Minibinder variants against a Methylobacillus surface-adhesin protein E-like protein

The target was the surface-adhesin protein E-like domain-containing protein from Methylobacillus.

Target sequence: MYPYIVLSAALLLAPAHALATEWELLVKKAEVDLSVDLDSYDEKGAYSSILAKREVRGKQAFAKQMKLEFDCSKETYRTLATVSFDAKGKLLSQTAGSREFQPLLHDEEIRTIASLVCQVRRMVNPSS

Starting binder sequence: NGDLDVEKDDFDNLTDEQIMQILFGNRDRKKSPMLKGILTELMETIIKYNKLRDASSSKKEKAQLRKEMMAAFQAIYDKYDG

The two are predicted to dock like this:
Amino acid sequence: MYPYIVLSAALLLAPAHALATEWELLVKKAEVDLSVDLDSYDEKGAYSSILAKREVRGKQAFAKQMKLEFDCSKETYRTLATVSFDAKGKLLSQTAGSREFQPLLHDEEIRTIASLVCQVRRMVNPSS
Amino acid sequence: NGDLDVEKDDFDNLTDEQIMQILFGNRDRKKSPMLKGILTELMETIIKYNKLRDASSSKKEKAQLRKEMMAAFQAIYDKYDG
């Protein structure tokens, strides 16, 4: 009936294509997948950051995406923001994180991401 | 500028748009081929050795696999160290 209206809506979705993420699976467990977006790696001063996704399977399946920022020299990290989705990809929530850093020692999943991020930082900044 | 500064801006009162900018704002930045290569090789190494360690029931073997992973990291470092 109105194909031009649909095409106009598709043009409004062009910025959403910039949000499409190419996830790389880093850890696969029985009910949990942990993935990272390699294109999101960034450095800001003493910090390195990456977008990660935790997918939980089962009766209450959901996905959570987290912007993680690491201070590799101090072995600390913080979560800058999170967003959660249901099993069908519907946005459930978006939450600011914290400016406060915490030690890597308490979370094996975060430590695995830290291994990637901090080795990358070491390799692109060899004189440090 | 469009960049949010976590240390200077009002982080405690972020809008939904600012939260989405923190999460996704850098996805459009192009990465150099060198950086993409380093990220890919490191991730492949981490995946390889995590699978090997998960398949092992031996504490001694898991410790050896960690040492081998660190050596593999060093080899990647030496490859990209000009």

All structures, and all gains or losses in binding, were computed rather than measured.

With D28T and L35Y in place, the first candidate was predicted to fall far short of the starting design. Loop position 28 had no steady target contact with either residue. In helix 2, Y35 kept the leucine's packing on the target's Y41 and also reached its V124, but the binder's K31 lost contact with Y41. The larger ring may have crowded this patch, though neither mutation was tried alone.

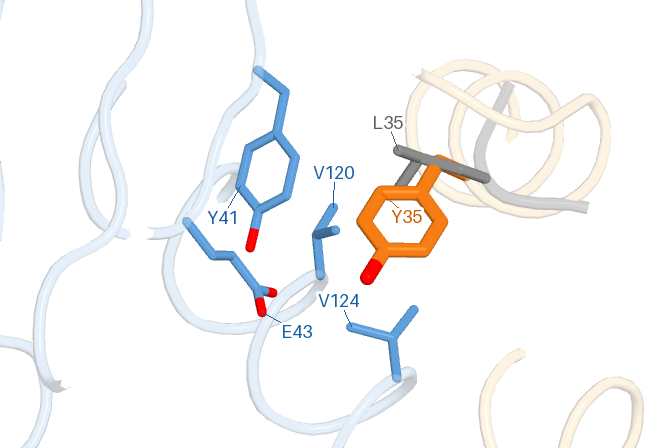
L35Y, with the old side chain in gray, the new one in orange and target residues Y41, E43, V120 and V124 in blue. Dashes in these pictures mark polar contacts in a single prediction; only those that persist from model to model count as bonds in the text.

I19W and M20Q, both in helix 1, weakened predicted binding. W19 added the target's A81 to the isoleucine's contacts with Q94, T95 and A96. Q20 gave up the methionine's packing on target Q94 and only grazed H17. Either the bulk of tryptophan or the polarity of glutamine could have been responsible. The starting design remained the running best.

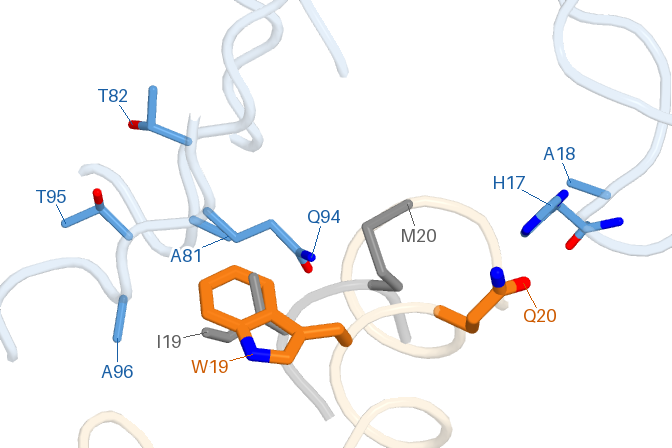
I19W and M20Q near target residues H17, A81, Q94, T95 and A96.

With K31P, modelled binding improved. The lysine, in the loop before helix 2, had packed against the target's D39 and Y41 and hydrogen-bonded to their backbones. Proline kept only the D39 packing, while the binder's L39 gained contact with target L116. Proline restricts the backbone, so a better-positioned loop may have outweighed the lost bonds. K31P was carried forward.

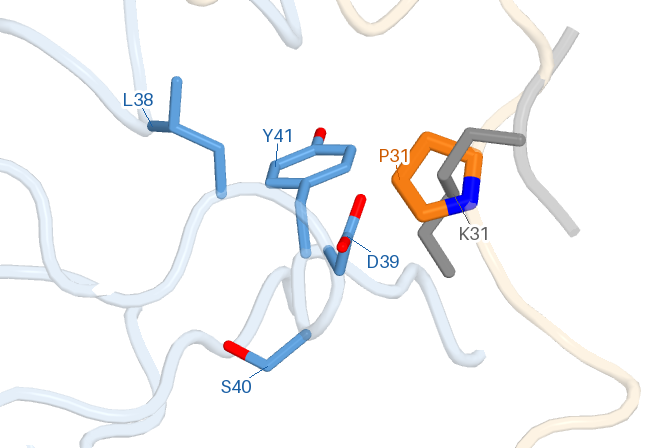
K31P beside target residues L38, D39, S40 and Y41.

L35F and Y77F together lowered predicted affinity and were dropped. F35 reached beyond the target's Y41 to V120 and V124. In helix 3, F77 stayed against target M123 but lost P126, and the binder's Q74 lost a hydrogen bond to target R122. Once again an aromatic residue at position 35 touched more of the target in a poorer candidate, although the losses along helix 3 could also explain the result.

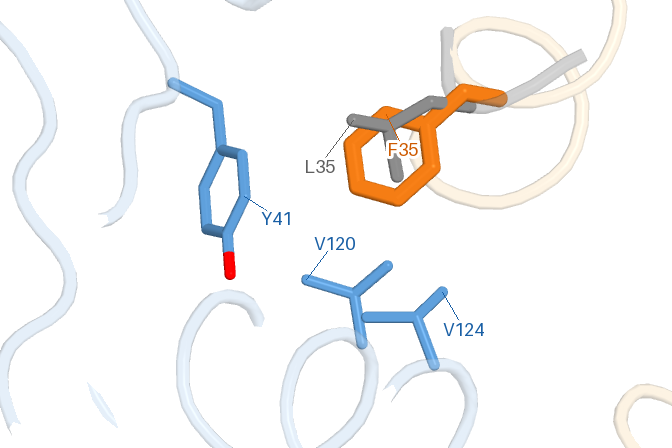
L35F with target residues Y41, V120 and V124.

With F24Y and L42V, the binder's modelled hold on the target tightened. In helix 1, F24 had rested against the target's L51 and Q65. Tyrosine kept L51, added H17 and hydrogen-bonded to Q65, suggesting that a hydroxyl suited this partly polar site. In helix 2, the smaller V42 still met target V120 and M123 and exchanged Q119 for L116. Neither mutation could be credited separately, and both entered the running best.

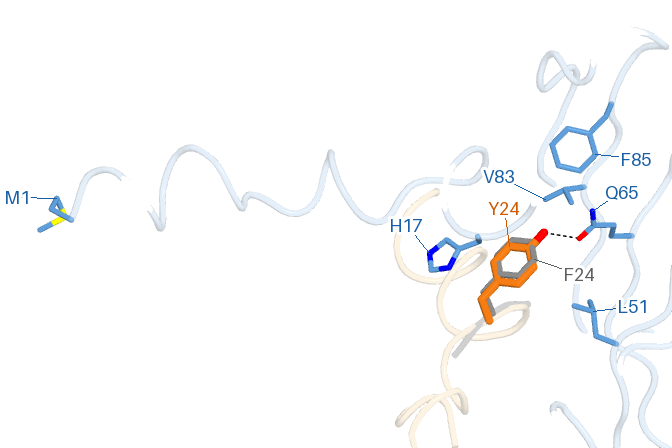
F24Y among target residues H17, L51, Q65, V83 and F85.

With K36Y in place, the binder was predicted to match the running best. This helix 2 position lost its salt bridge to the target's D39 but still leaned on its L38. The charge pair appeared dispensable, but tyrosine offered no advantage and was not kept.

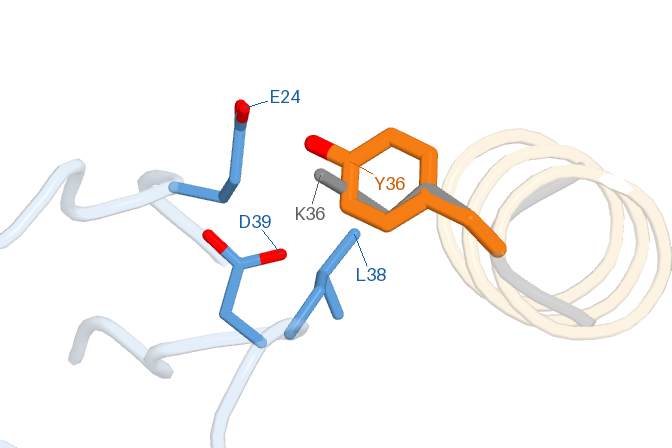
K36Y next to target residues E24, L38 and D39.

M20L left computed binding about the same and was not kept. Methionine had touched the target's A14, V83 and Q94, whereas leucine reached only Q94, so the other two contacts probably contributed little.

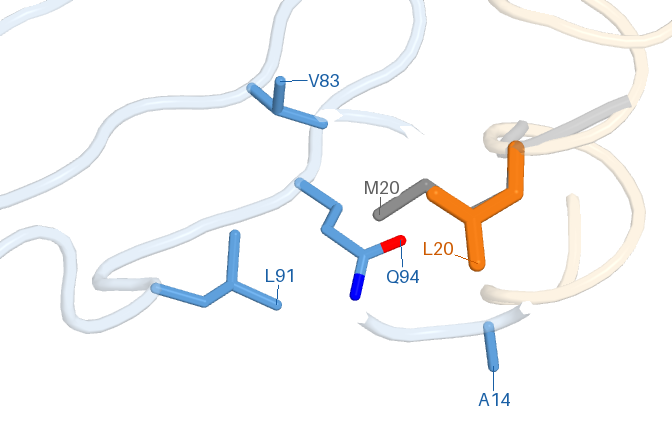
M20L with target residues A14, V83, L91 and Q94.

With D5P and R27P, predicted binding was essentially unaffected. Loop position 5 made no lasting target contact before or after. In the loop following helix 1, P27 lost the arginine's hydrogen bond to target T21 and formed no replacement, at little apparent cost. Neither proline was retained.

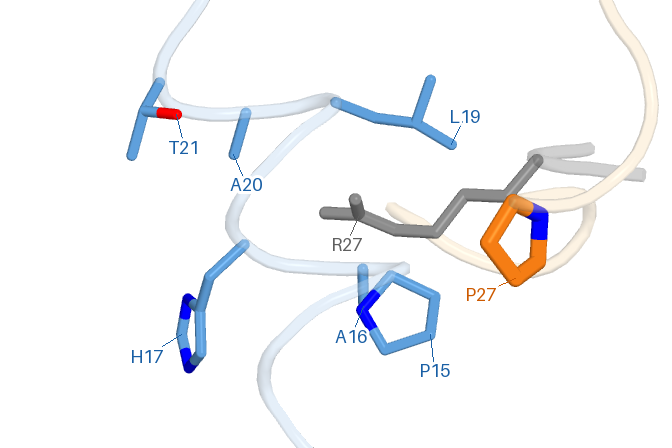
R27P near target residues P15, H17, A20 and T21.

D9L and D81L raised the binder's predicted affinity. In the N-terminal loop, position 9 went from a salt bridge with the target's R99 to a backbone hydrogen bond with it. In helix 3, D81 had lacked a steady partner, while L81 settled against target M123 and V124. Covering more of that hydrophobic surface was a plausible source of the gain, though the mutations were not separated. Both were carried forward.

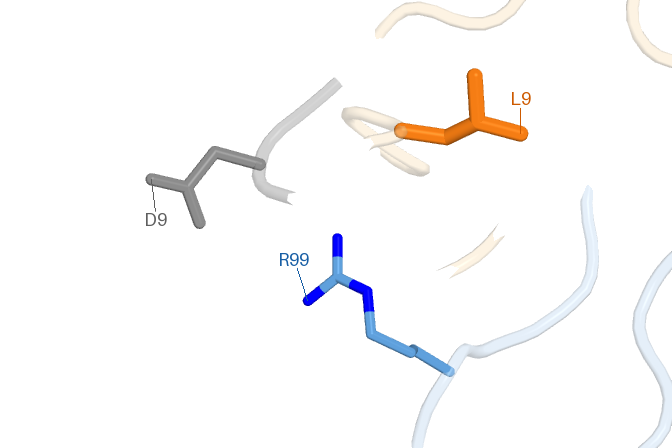
D9L beside target residue R99, with the old binder laid onto the new pose.

With L14M and K30R, the modelled hold on the target was about the same. Both positions lay in loops. M14 touched the target's A96 as leucine had, and R30 turned the lysine's packing on target D39 into a salt bridge. Charge pairs compete with water, which may explain the lack of a net gain. The running best stood.

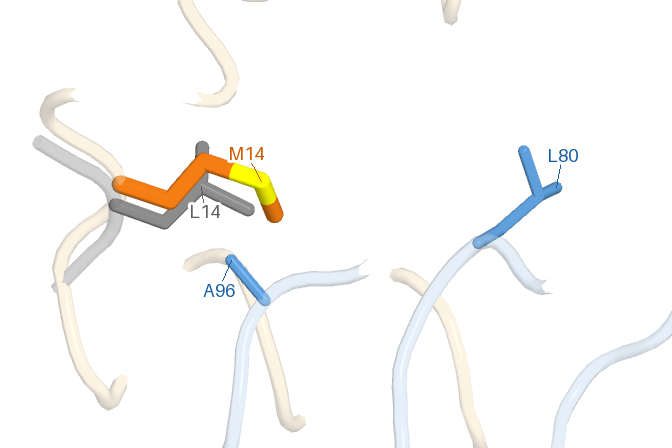
L14M with target residues L80 and A96.

With I22W and M43H in place, the candidate was predicted to underperform the running best. In helix 1, W22 kept a backbone hydrogen bond to the target's K67 and contact with its L80, but no longer packed against K67 or A81. In helix 2, H43 stayed on target E24 and L38 and bonded to the L25 backbone, but lost L116. A poorly fitting ring or the loss of methionine's nonpolar reach could have caused the decline. Both mutations were dropped.

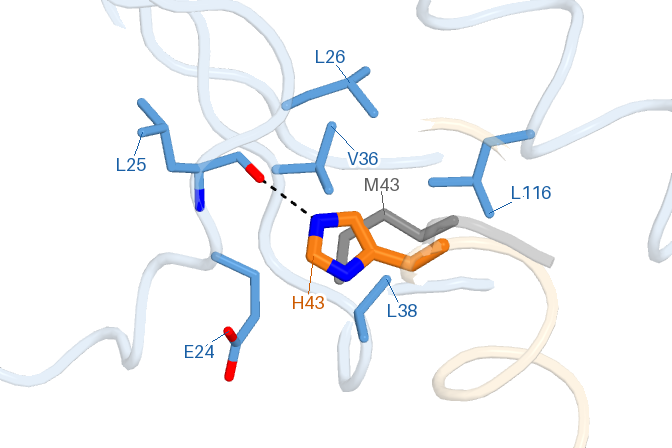
M43H among target residues E24, L25, L38 and L116.

M20L, tried again on the newer running best, left predicted binding about where it was. Leucine preserved the contact with target Q94 and added P15, while the binder's Y24 stopped packing on target H17. The two nonpolar side chains seemed interchangeable, and methionine stayed.

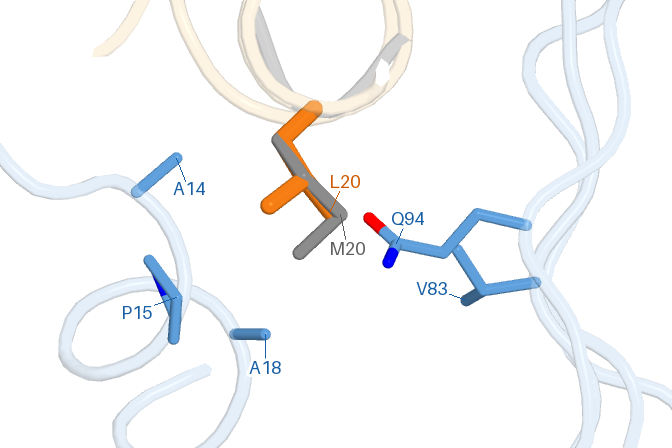
M20L near target residues A14, P15, V83 and Q94.

With D3I and I46V, computed binding hardly changed. Near the N-terminus, D3 had only brushed the target's K44, and I3 found no steady partner. In helix 2, the shorter V46 kept target S115 but lost L116, a loss that appeared tolerable. Neither mutation was kept.

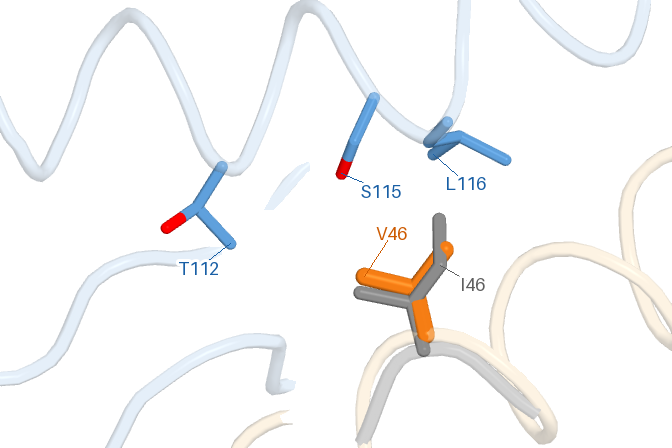
I46V with target residues T112, S115 and L116.

R27Q kept predicted affinity roughly level and was not adopted. Arginine had packed against the target's H17, hydrogen-bonded to T21 and paired with D37, whereas glutamine scarcely reached D37. The contacts did not explain why this cost so little, but the result agreed with the earlier tolerance of proline here.

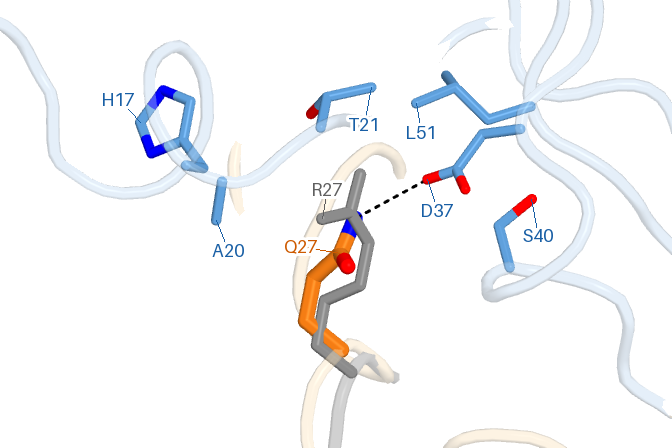
R27Q near target residues H17, T21 and D37.

With F11Y and M20L, the binder's predicted hold was essentially unchanged. In the N-terminal loop, Y11 kept the phenylalanine's contacts with target L80, G97, S98 and R99, and added A96 and a hydrogen bond to the L80 backbone. L20 met target Q94 as methionine had. The new bond may only have repaid the cost of taking a hydroxyl out of water. The running best was retained.

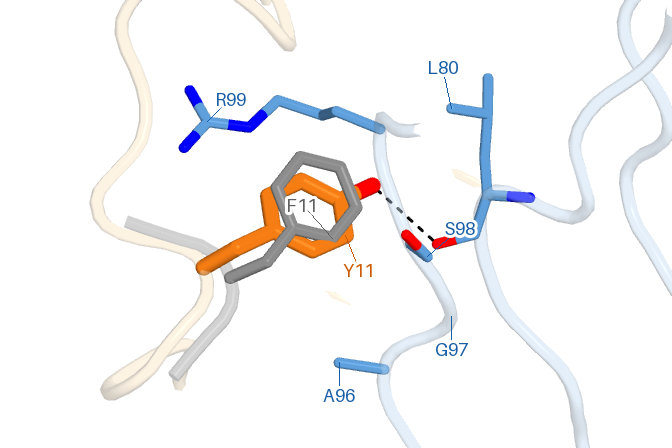
F11Y with target residues L80, A96, G97, S98 and R99.

With I19L and R53I in place, the candidate was predicted to perform about as well as the running best. L19 covered the same target residues as isoleucine, Q94, T95 and A96. In helix 2, I53 lost the arginine's salt bridge to target E108, suggesting that this pair mattered little. Neither mutation was kept.

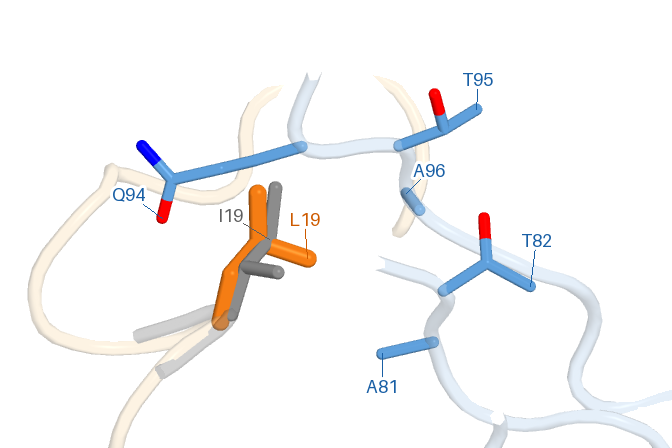
I19L among target residues A81, Q94, T95 and A96.

The best design overall carried D9L, F24Y, K31P, L42V and D81L, and was predicted to bind far better than the starting design, with a confidently modelled interface.

Final binder sequence: NGDLDVEKLDFDNLTDEQIMQILYGNRDRKPSPMLKGILTEVMETIIKYNKLRDASSSKKEKAQLRKEMMAAFQAIYDKYLG

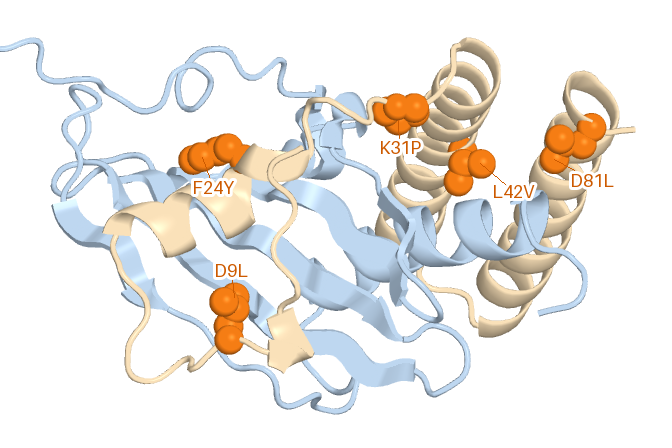
The final complex, with the target in pale blue, the binder in pale orange and side chains that differ from the start as orange spheres.

The predictions favored a binder that covered two target surfaces with mostly nonpolar side chains. On the target's strands and adjoining loop, the binder used an aromatic residue at 11, medium-sized hydrophobic residues at 19, 20, 22 and 23, and a tyrosine at 24 that bonded to target Q65. Around target L38 and Y41 and the helix bearing L116, V120, M123 and V124, it used aliphatic residues or methionine at 35, 38, 39, 42, 43, 46, 76 and 81, with aromatic rings at 73 and 77. Between these binder regions the predictions favored proline at 31, the only gain traced to a single mutation.

Salt bridges from binder positions 27, 30, 36 and 53 appeared optional. The changes to avoid were aromatic rings at 35, tryptophan at 19 or 22, glutamine at 20 and histidine at 43, with the caution that each was tried only alongside another mutation.